A binder for this site on a bacterial nucleotidyltransferase had to accommodate mixed chemistry: charged residues near the N-terminus, valines on a helix and a strand, and exposed backbone groups. The binder was a nanobody, numbered here sequentially along its chain. All structures and binding effects were computed, and none was measured experimentally.

Target sequence: MERIPVDRLVEICRAHGTKSVALFGSVVRGDAGPDSDIDVLVEFGRPVGLLALVRLERELSEAMGRDVDLLTSDAISPHLRDEILRSRQVVYEATG

Starting nanobody: EVQLVESGGGLVQAGGSLRLSCVASGIDISHDLLAWYRQPPGNERDWVATIYKHLPNYADSVKGRFTVSRDNAKNTLYLQMNSLEPEDTATYYCWDVDYMIWGQGTLVTVSS

Each step edited the parent sequence, the best design up to that point, and was compared with it. Edits were carried forward only where stated.

Step 1 changed binder His31 to Met and Asn57 to Thr. His31 had hydrogen-bonded to target Asp7, while Asn57 had rested against target Gln89 and Val90 and bonded to the Val90 backbone. The pair likely made a looser binder. Met31 only grazed Asp7, and Thr57 still touched Val90 but lost the bond. Either missing hydrogen bond could have contributed.

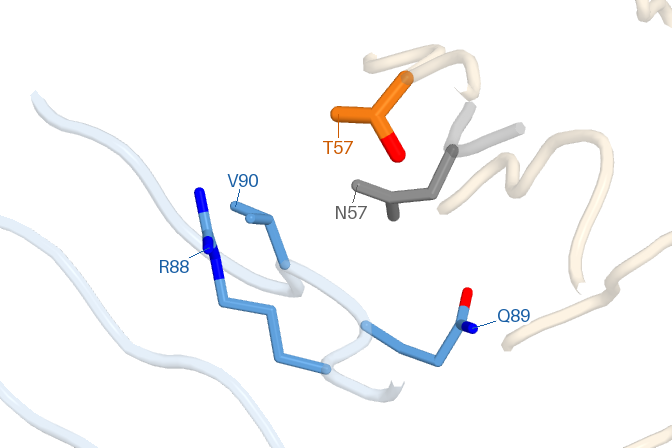
Asn57 to Thr beside target Arg88, Gln89 and Val90, with the old side chain gray, the new one orange and the target's residues blue. The close-ups each come from a single predicted structure, whose polar contacts are dashed; the description keeps to bonds found in a majority of the models.

Step 2 changed Tyr99 to Gln in CDR3, where the ring had lain against target Arg3. The computed binding call was a loss. Gln99 still touched Arg3, so the contacts did not explain the result.

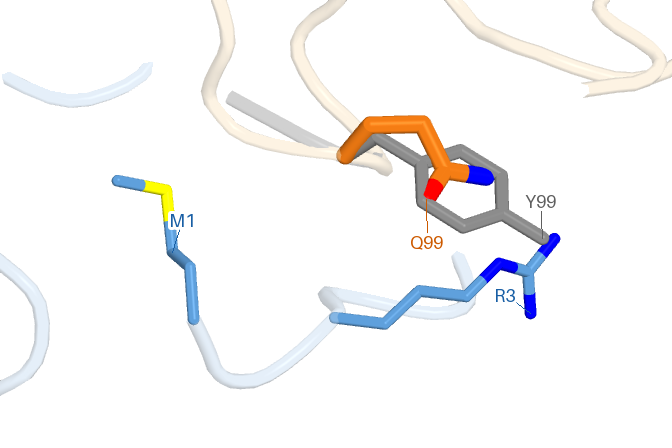
Tyr99 to Gln near target Met1 and Arg3.

Step 3 changed Asp32 to Met in CDR1, where the acid had formed a salt bridge with target Arg3. The variant's predicted binding was judged worse. Uncharged Met32 hardly reached Arg3, and binder Tyr52 and Lys53 lost their polar links to target Asp7, suggesting that the disturbance spread beyond one ion pair.

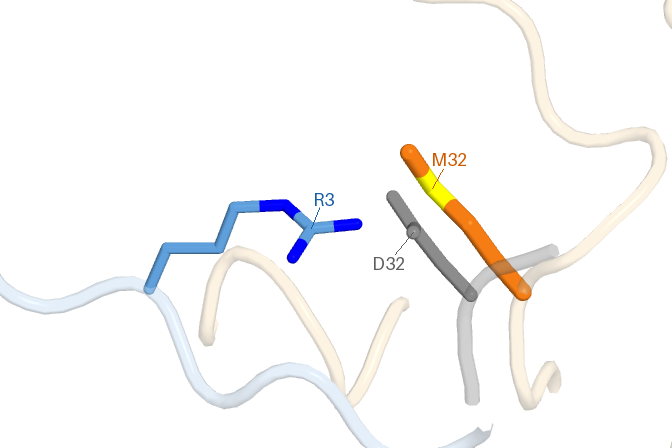
Asp32 to Met near target Arg3.

Step 4 changed Leu33 to Trp and Tyr52 to Ile. Both residues had contacted target Val6 and Val91; Tyr52 had also touched Val10 and hydrogen-bonded to Asp7. In the model, the complex formed far less readily. No reliable pose emerged, so crowding by Trp33 could not be separated from loss of the tyrosine.

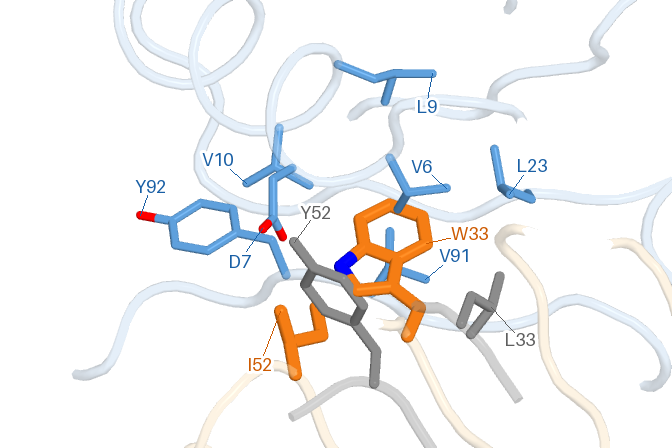
Leu33 to Trp and Tyr52 to Ile around target Val6, Asp7, Val10 and Val91.

Step 5 combined Tyr52 to Ile, at the target's valine patch and Asp7, with Tyr99 to Phe, beside target Arg3. The predicted consequence was greatly weakened binding, with no dependable placement of the nanobody. Both edits removed a hydroxyl, but only that of Tyr52 had bonded to the target, making it the likelier, though unproven, cause.

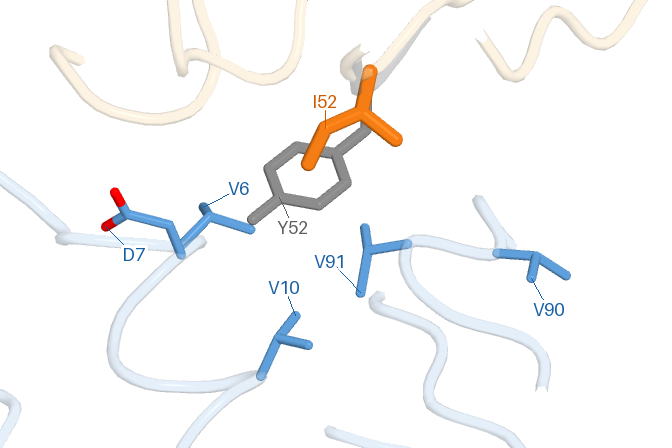
Tyr52 to Ile near target Val6, Asp7, Val10 and Val91.

Step 6 changed only Leu33 to Tyr, at the CDR1 contact with target Val6 and Val91. This edit sharply weakened the modelled interaction and left the pose uncertain. The space beside those valines probably suited leucine's shape better than a long, rigid ring with a polar tip.

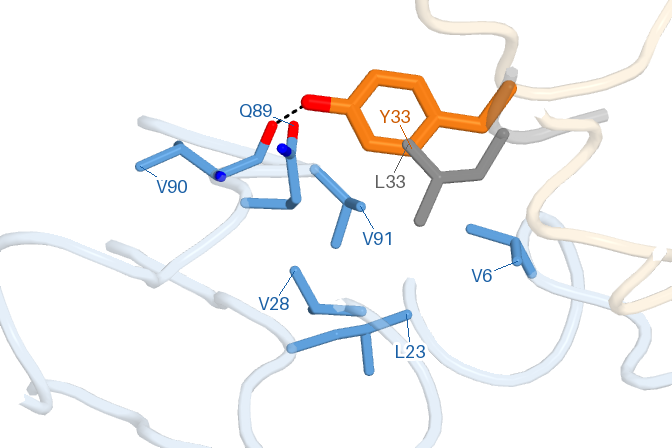
Leu33 to Tyr near target Val6, Leu23 and Val91.

Step 7 changed Trp95 to His and Asp98 to Asn in CDR3. Trp95 had bonded to the backbone of target Val27 and covered Gly30. Asp98 had paired with target Arg3 and bonded to the backbone of Ile4 and Val6. The edits likely made a tighter binder, and both were kept. His95 scarcely met Gly30, but Asn98 lay against Arg3 and Val6, kept the backbone pairing with Ile4 and added a side-chain bond to that backbone. Binder Trp47 gained a bond to target Gln89. An amide can donate hydrogen bonds where a carboxylate cannot, which may have helped, although neither edit was tested alone.

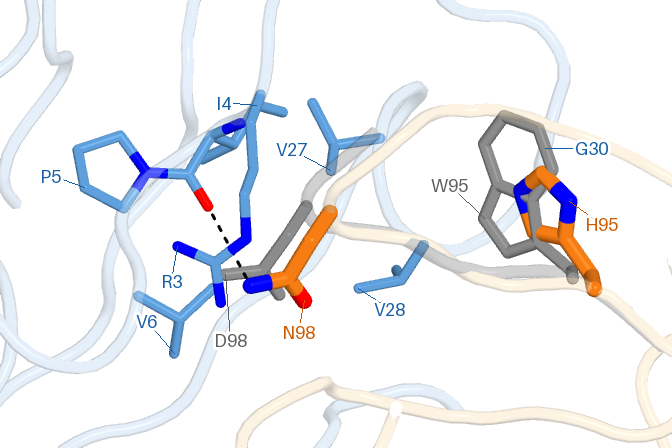
Asp98 to Asn and Trp95 to His near target Arg3, Ile4, Val6, Val27 and Gly30.

Step 8 changed Leu33 to Thr and Tyr52 to Lys. Leu33 had touched target Val91, while Tyr52 had covered Val6 and Val91 and bonded to Asp7. The computed binding call was a large loss, without a trustworthy pose. Lysine could in principle pair with Asp7, but together the edits probably left too little nonpolar surface for the valines.

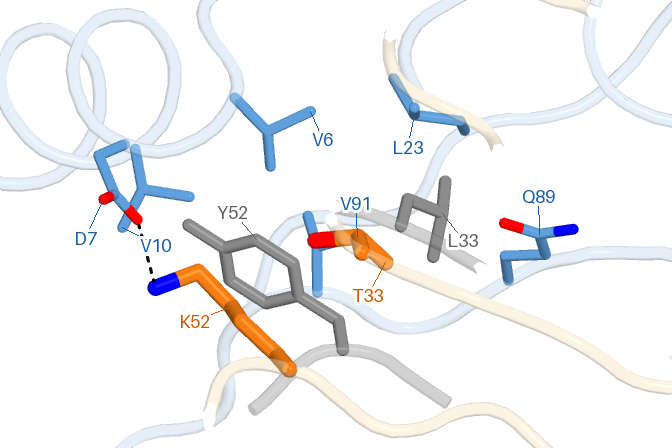
Tyr52 to Lys and Leu33 to Thr near target Val6, Asp7 and Val91.

Step 9 changed Asn98 to Phe, where the amide had bonded to the backbone of target Ile4 between Arg3 and Val6. Predicted binding was judged far worse, and no convincing pose was found. A bulky ring unable to make that bond presumably fitted poorly against the target's main chain.

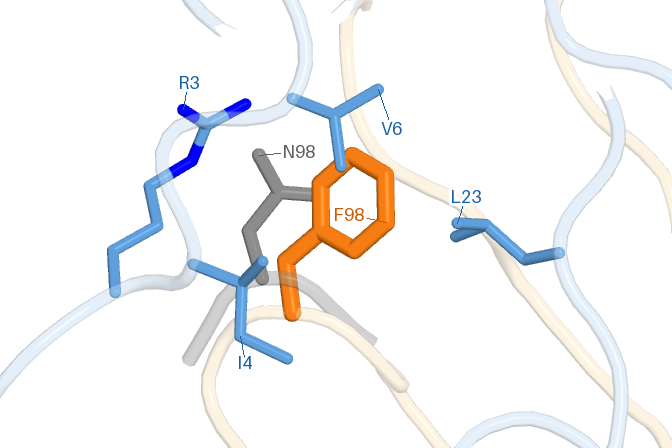
Asn98 to Phe near target Arg3, Ile4 and Val6.

Step 10 changed Tyr52 to Ala, at the CDR2 contact with target Val6, Asp7 and Val91. The modelled complex formed less readily. Ala52 retained only Val91, and binder Trp47 lost its bond to target Gln89. This single edit suggested that tyrosine was useful for reaching both the valines and the acid.

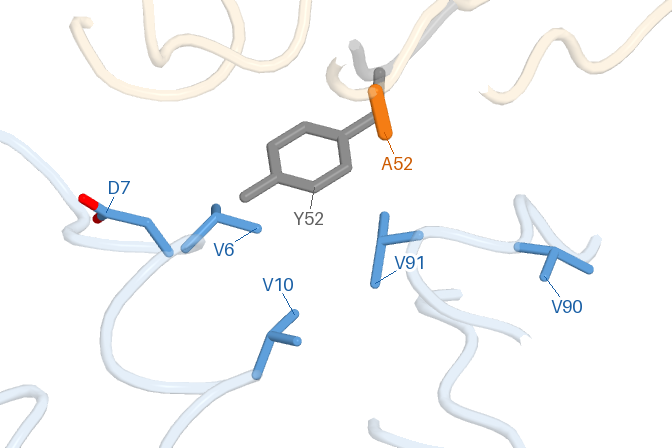
Tyr52 to Ala near target Val6, Asp7 and Val91.

Step 11 repeated Tyr99 to Gln in the current parent sequence, where the ring had touched target Met1 and Arg3. The predicted consequence was strengthened binding, and the edit was kept. Gln99 met target Glu2, while binder Asn98 gained bonds to Glu2 and the Arg3 backbone. These apparently outweighed a cost at binder Asp32, which lost its Arg3 salt bridge and now sat near the like-charged Glu2. The contrast with step 2 may have reflected having Asn rather than Asp next door.

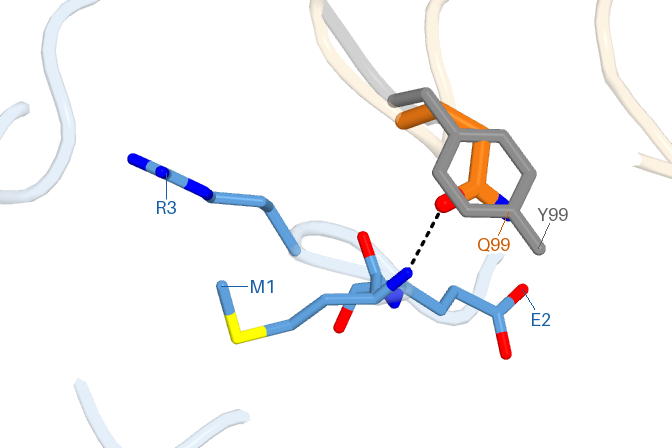
Tyr99 to Gln near target Met1, Glu2 and Arg3.

Step 12 changed Thr50 to Ser and Asn98 to Arg. Thr50 had both touched and bonded to target Gln89; Asn98 had bonded to target Glu2 and the backbone of Arg3 and Ile4. The pair greatly weakened the predicted interaction. Ser50 kept its bond but lost the packing. Arg98 lay along Ile4 and Pro5, keeping only the backbone pairing with Ile4 among its bonds. It was probably too long to replace the amide, although Ser50 may have shared the cost.

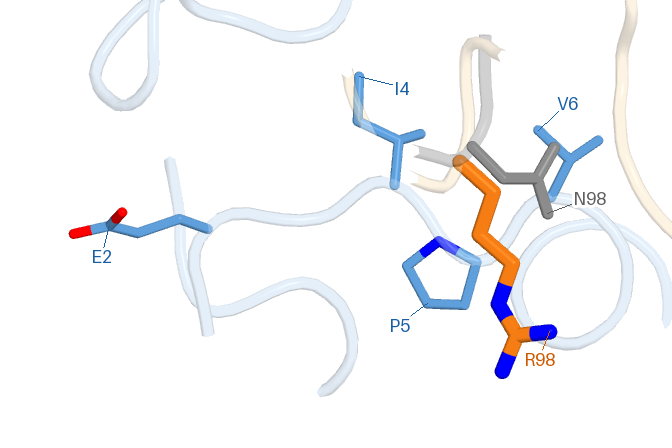
Asn98 to Arg near target Glu2, Ile4, Pro5 and Val6.

Step 13 changed Asp32 to Asn and Leu55 to Gly. Asp32 had sat near target Glu2, and Leu55 had covered target Val90, Val91 and Tyr92. The edits likely made a much looser binder. Asn32 barely reached Glu2, Gly55 made no stable contact, and the nanobody shifted, with its framework losing bonds to target Val28 and Gln89. Losing leucine's nonpolar cover plausibly outweighed any relief of charge repulsion.

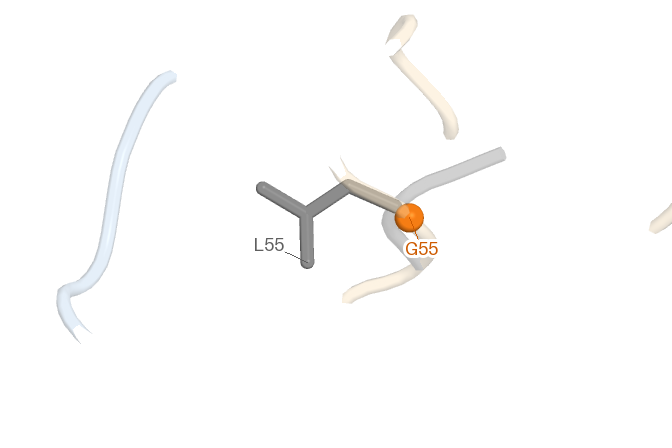
Leu55 to Gly, with the old binder laid onto the new pose and no target residue close enough to be drawn.

Step 14 changed Asn57 to Gln and His95 to Trp. Asn57 had touched target Gln89 and bonded to the Val90 backbone, whereas His95 had no lasting target contact. The computed binding call was a gain, and both edits were kept. Gln57 preserved the asparagine's contacts. Trp95 covered target Gly30 and bonded to the backbone of Val27 and Val28, while binder Trp102 bonded to the Gly30 backbone. These new contacts pointed toward the indole's greater reach, but neither edit was isolated.

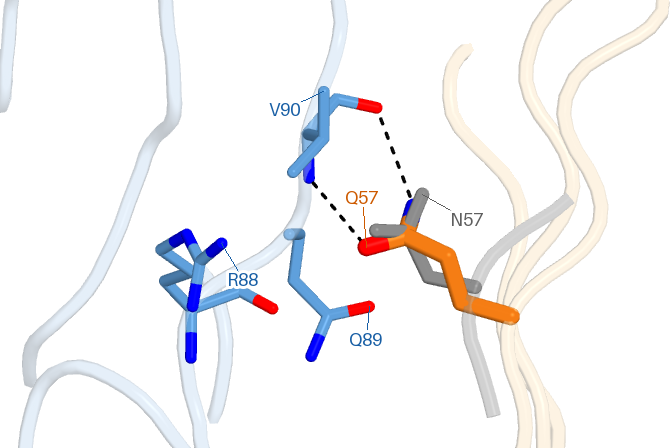
Asn57 to Gln beside target Arg88, Gln89 and Val90.

Step 15 changed Val97 to Trp and Asn98 to Asp. Val97 had lightly brushed target Ile4, Leu23, Val27 and Val28, while Asn98 had bonded along target Glu2 to Ile4. Predicted binding was judged far worse, with no reliable pose. Trp97 may have overfilled the space, and Asp98, although tolerated in the starting design, may now have repelled Glu2.

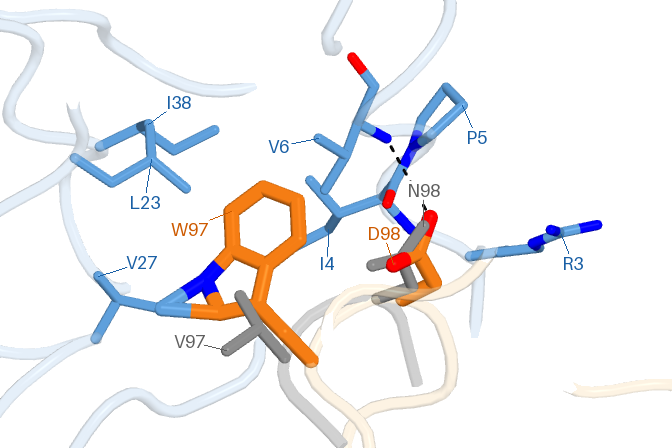
Asn98 to Asp and Val97 to Trp near target Arg3, Ile4, Leu23 and Val27.

Step 16 paired Val97 to Leu with Asn98 to Asp, at the same nonpolar pocket and N-terminal stretch of the target. The modelled complex formed far less readily, and its pose was again uncertain. The shared Asp98 was a plausible cause, but even leucine might have been too large at position 97.

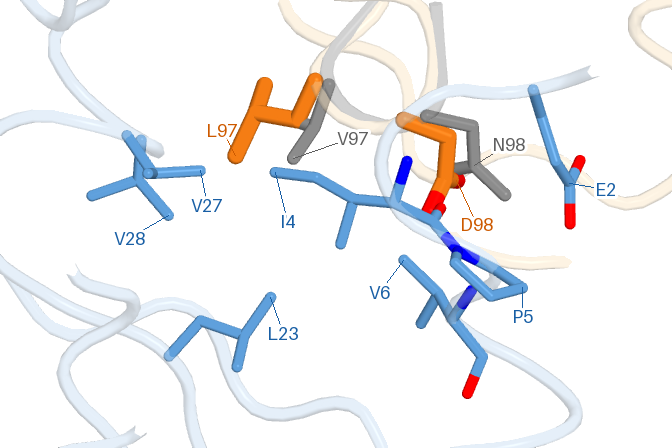
Asn98 to Asp and Val97 to Leu, laid onto the earlier design's pose, near target Glu2, Ile4, Leu23 and Val27.

Step 17 changed Gln57 to Leu, where the amide had touched target Gln89 and Val90 and bonded to the Val90 backbone. The predicted consequence was greatly weakened binding. Leu57 retained only Gln89, and binder Trp47 lost its bond to that residue. As with Thr57, the backbone bond disappeared, suggesting that this strand edge needed an amide.

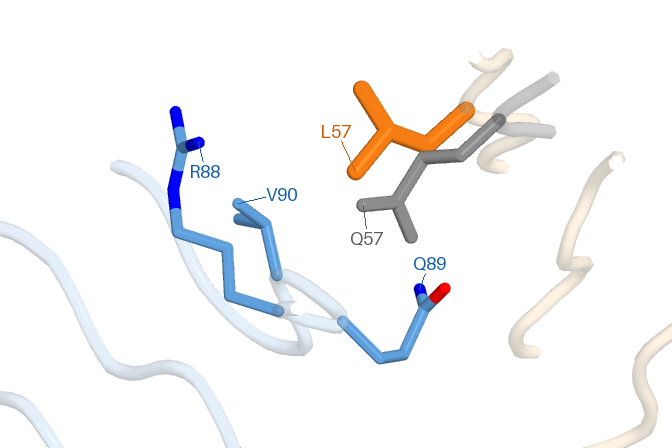
Gln57 to Leu beside target Arg88, Gln89 and Val90.

The best design came from step 14 and differed from the start by Asn57 to Gln, Asp98 to Asn and Tyr99 to Gln. Its predicted binding was far better than the start's, and its interface was modelled with confidence.

Final nanobody: EVQLVESGGGLVQAGGSLRLSCVASGIDISHDLLAWYRQPPGNERDWVATIYKHLPQYADSVKGRFTVSRDNAKNTLYLQMNSLEPEDTATYYCWDVNQMIWGQGTLVTVSS

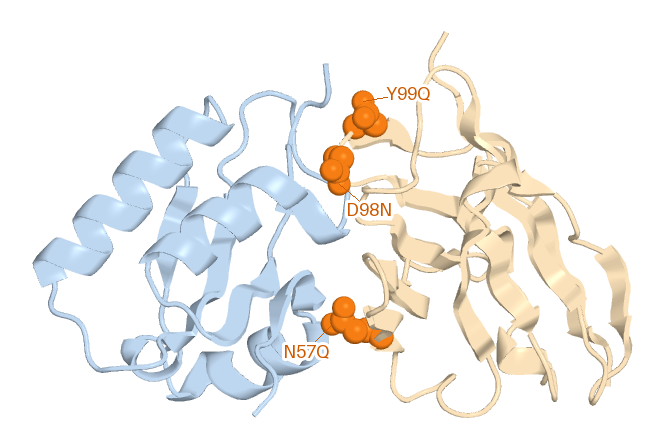
The whole final complex, with the target pale blue, the binder pale orange and the side chains that differ from the start as orange spheres.

Overall, the predictions favored amides where the target exposed its backbone: binder Asn98 along target Glu2 to Ile4, and Gln or Asn at binder position 57 against target Val90. Binder Gln99 helped only in the background containing Asn98. The target's valine patch was best served by binder Leu33, Leu55 and Tyr52, whose hydroxyl joined binder His31 and Lys53 at target Asp7. Binder Tyr37, Trp95 and Trp102 bonded to the target backbone between Val27 and Gly30, while binder Trp47 and Thr50 held target Gln89.

The predictions disfavored aromatic bulk at binder positions 33 and 98, loss of the ring at 52, loss of the amide at 57, and Met at 32 while Asp there paired with target Arg3. With less certainty, because the edits came in pairs, they also argued against removing the side chain at 55, enlarging Val97, or placing a charge at 98 once it faced target Glu2.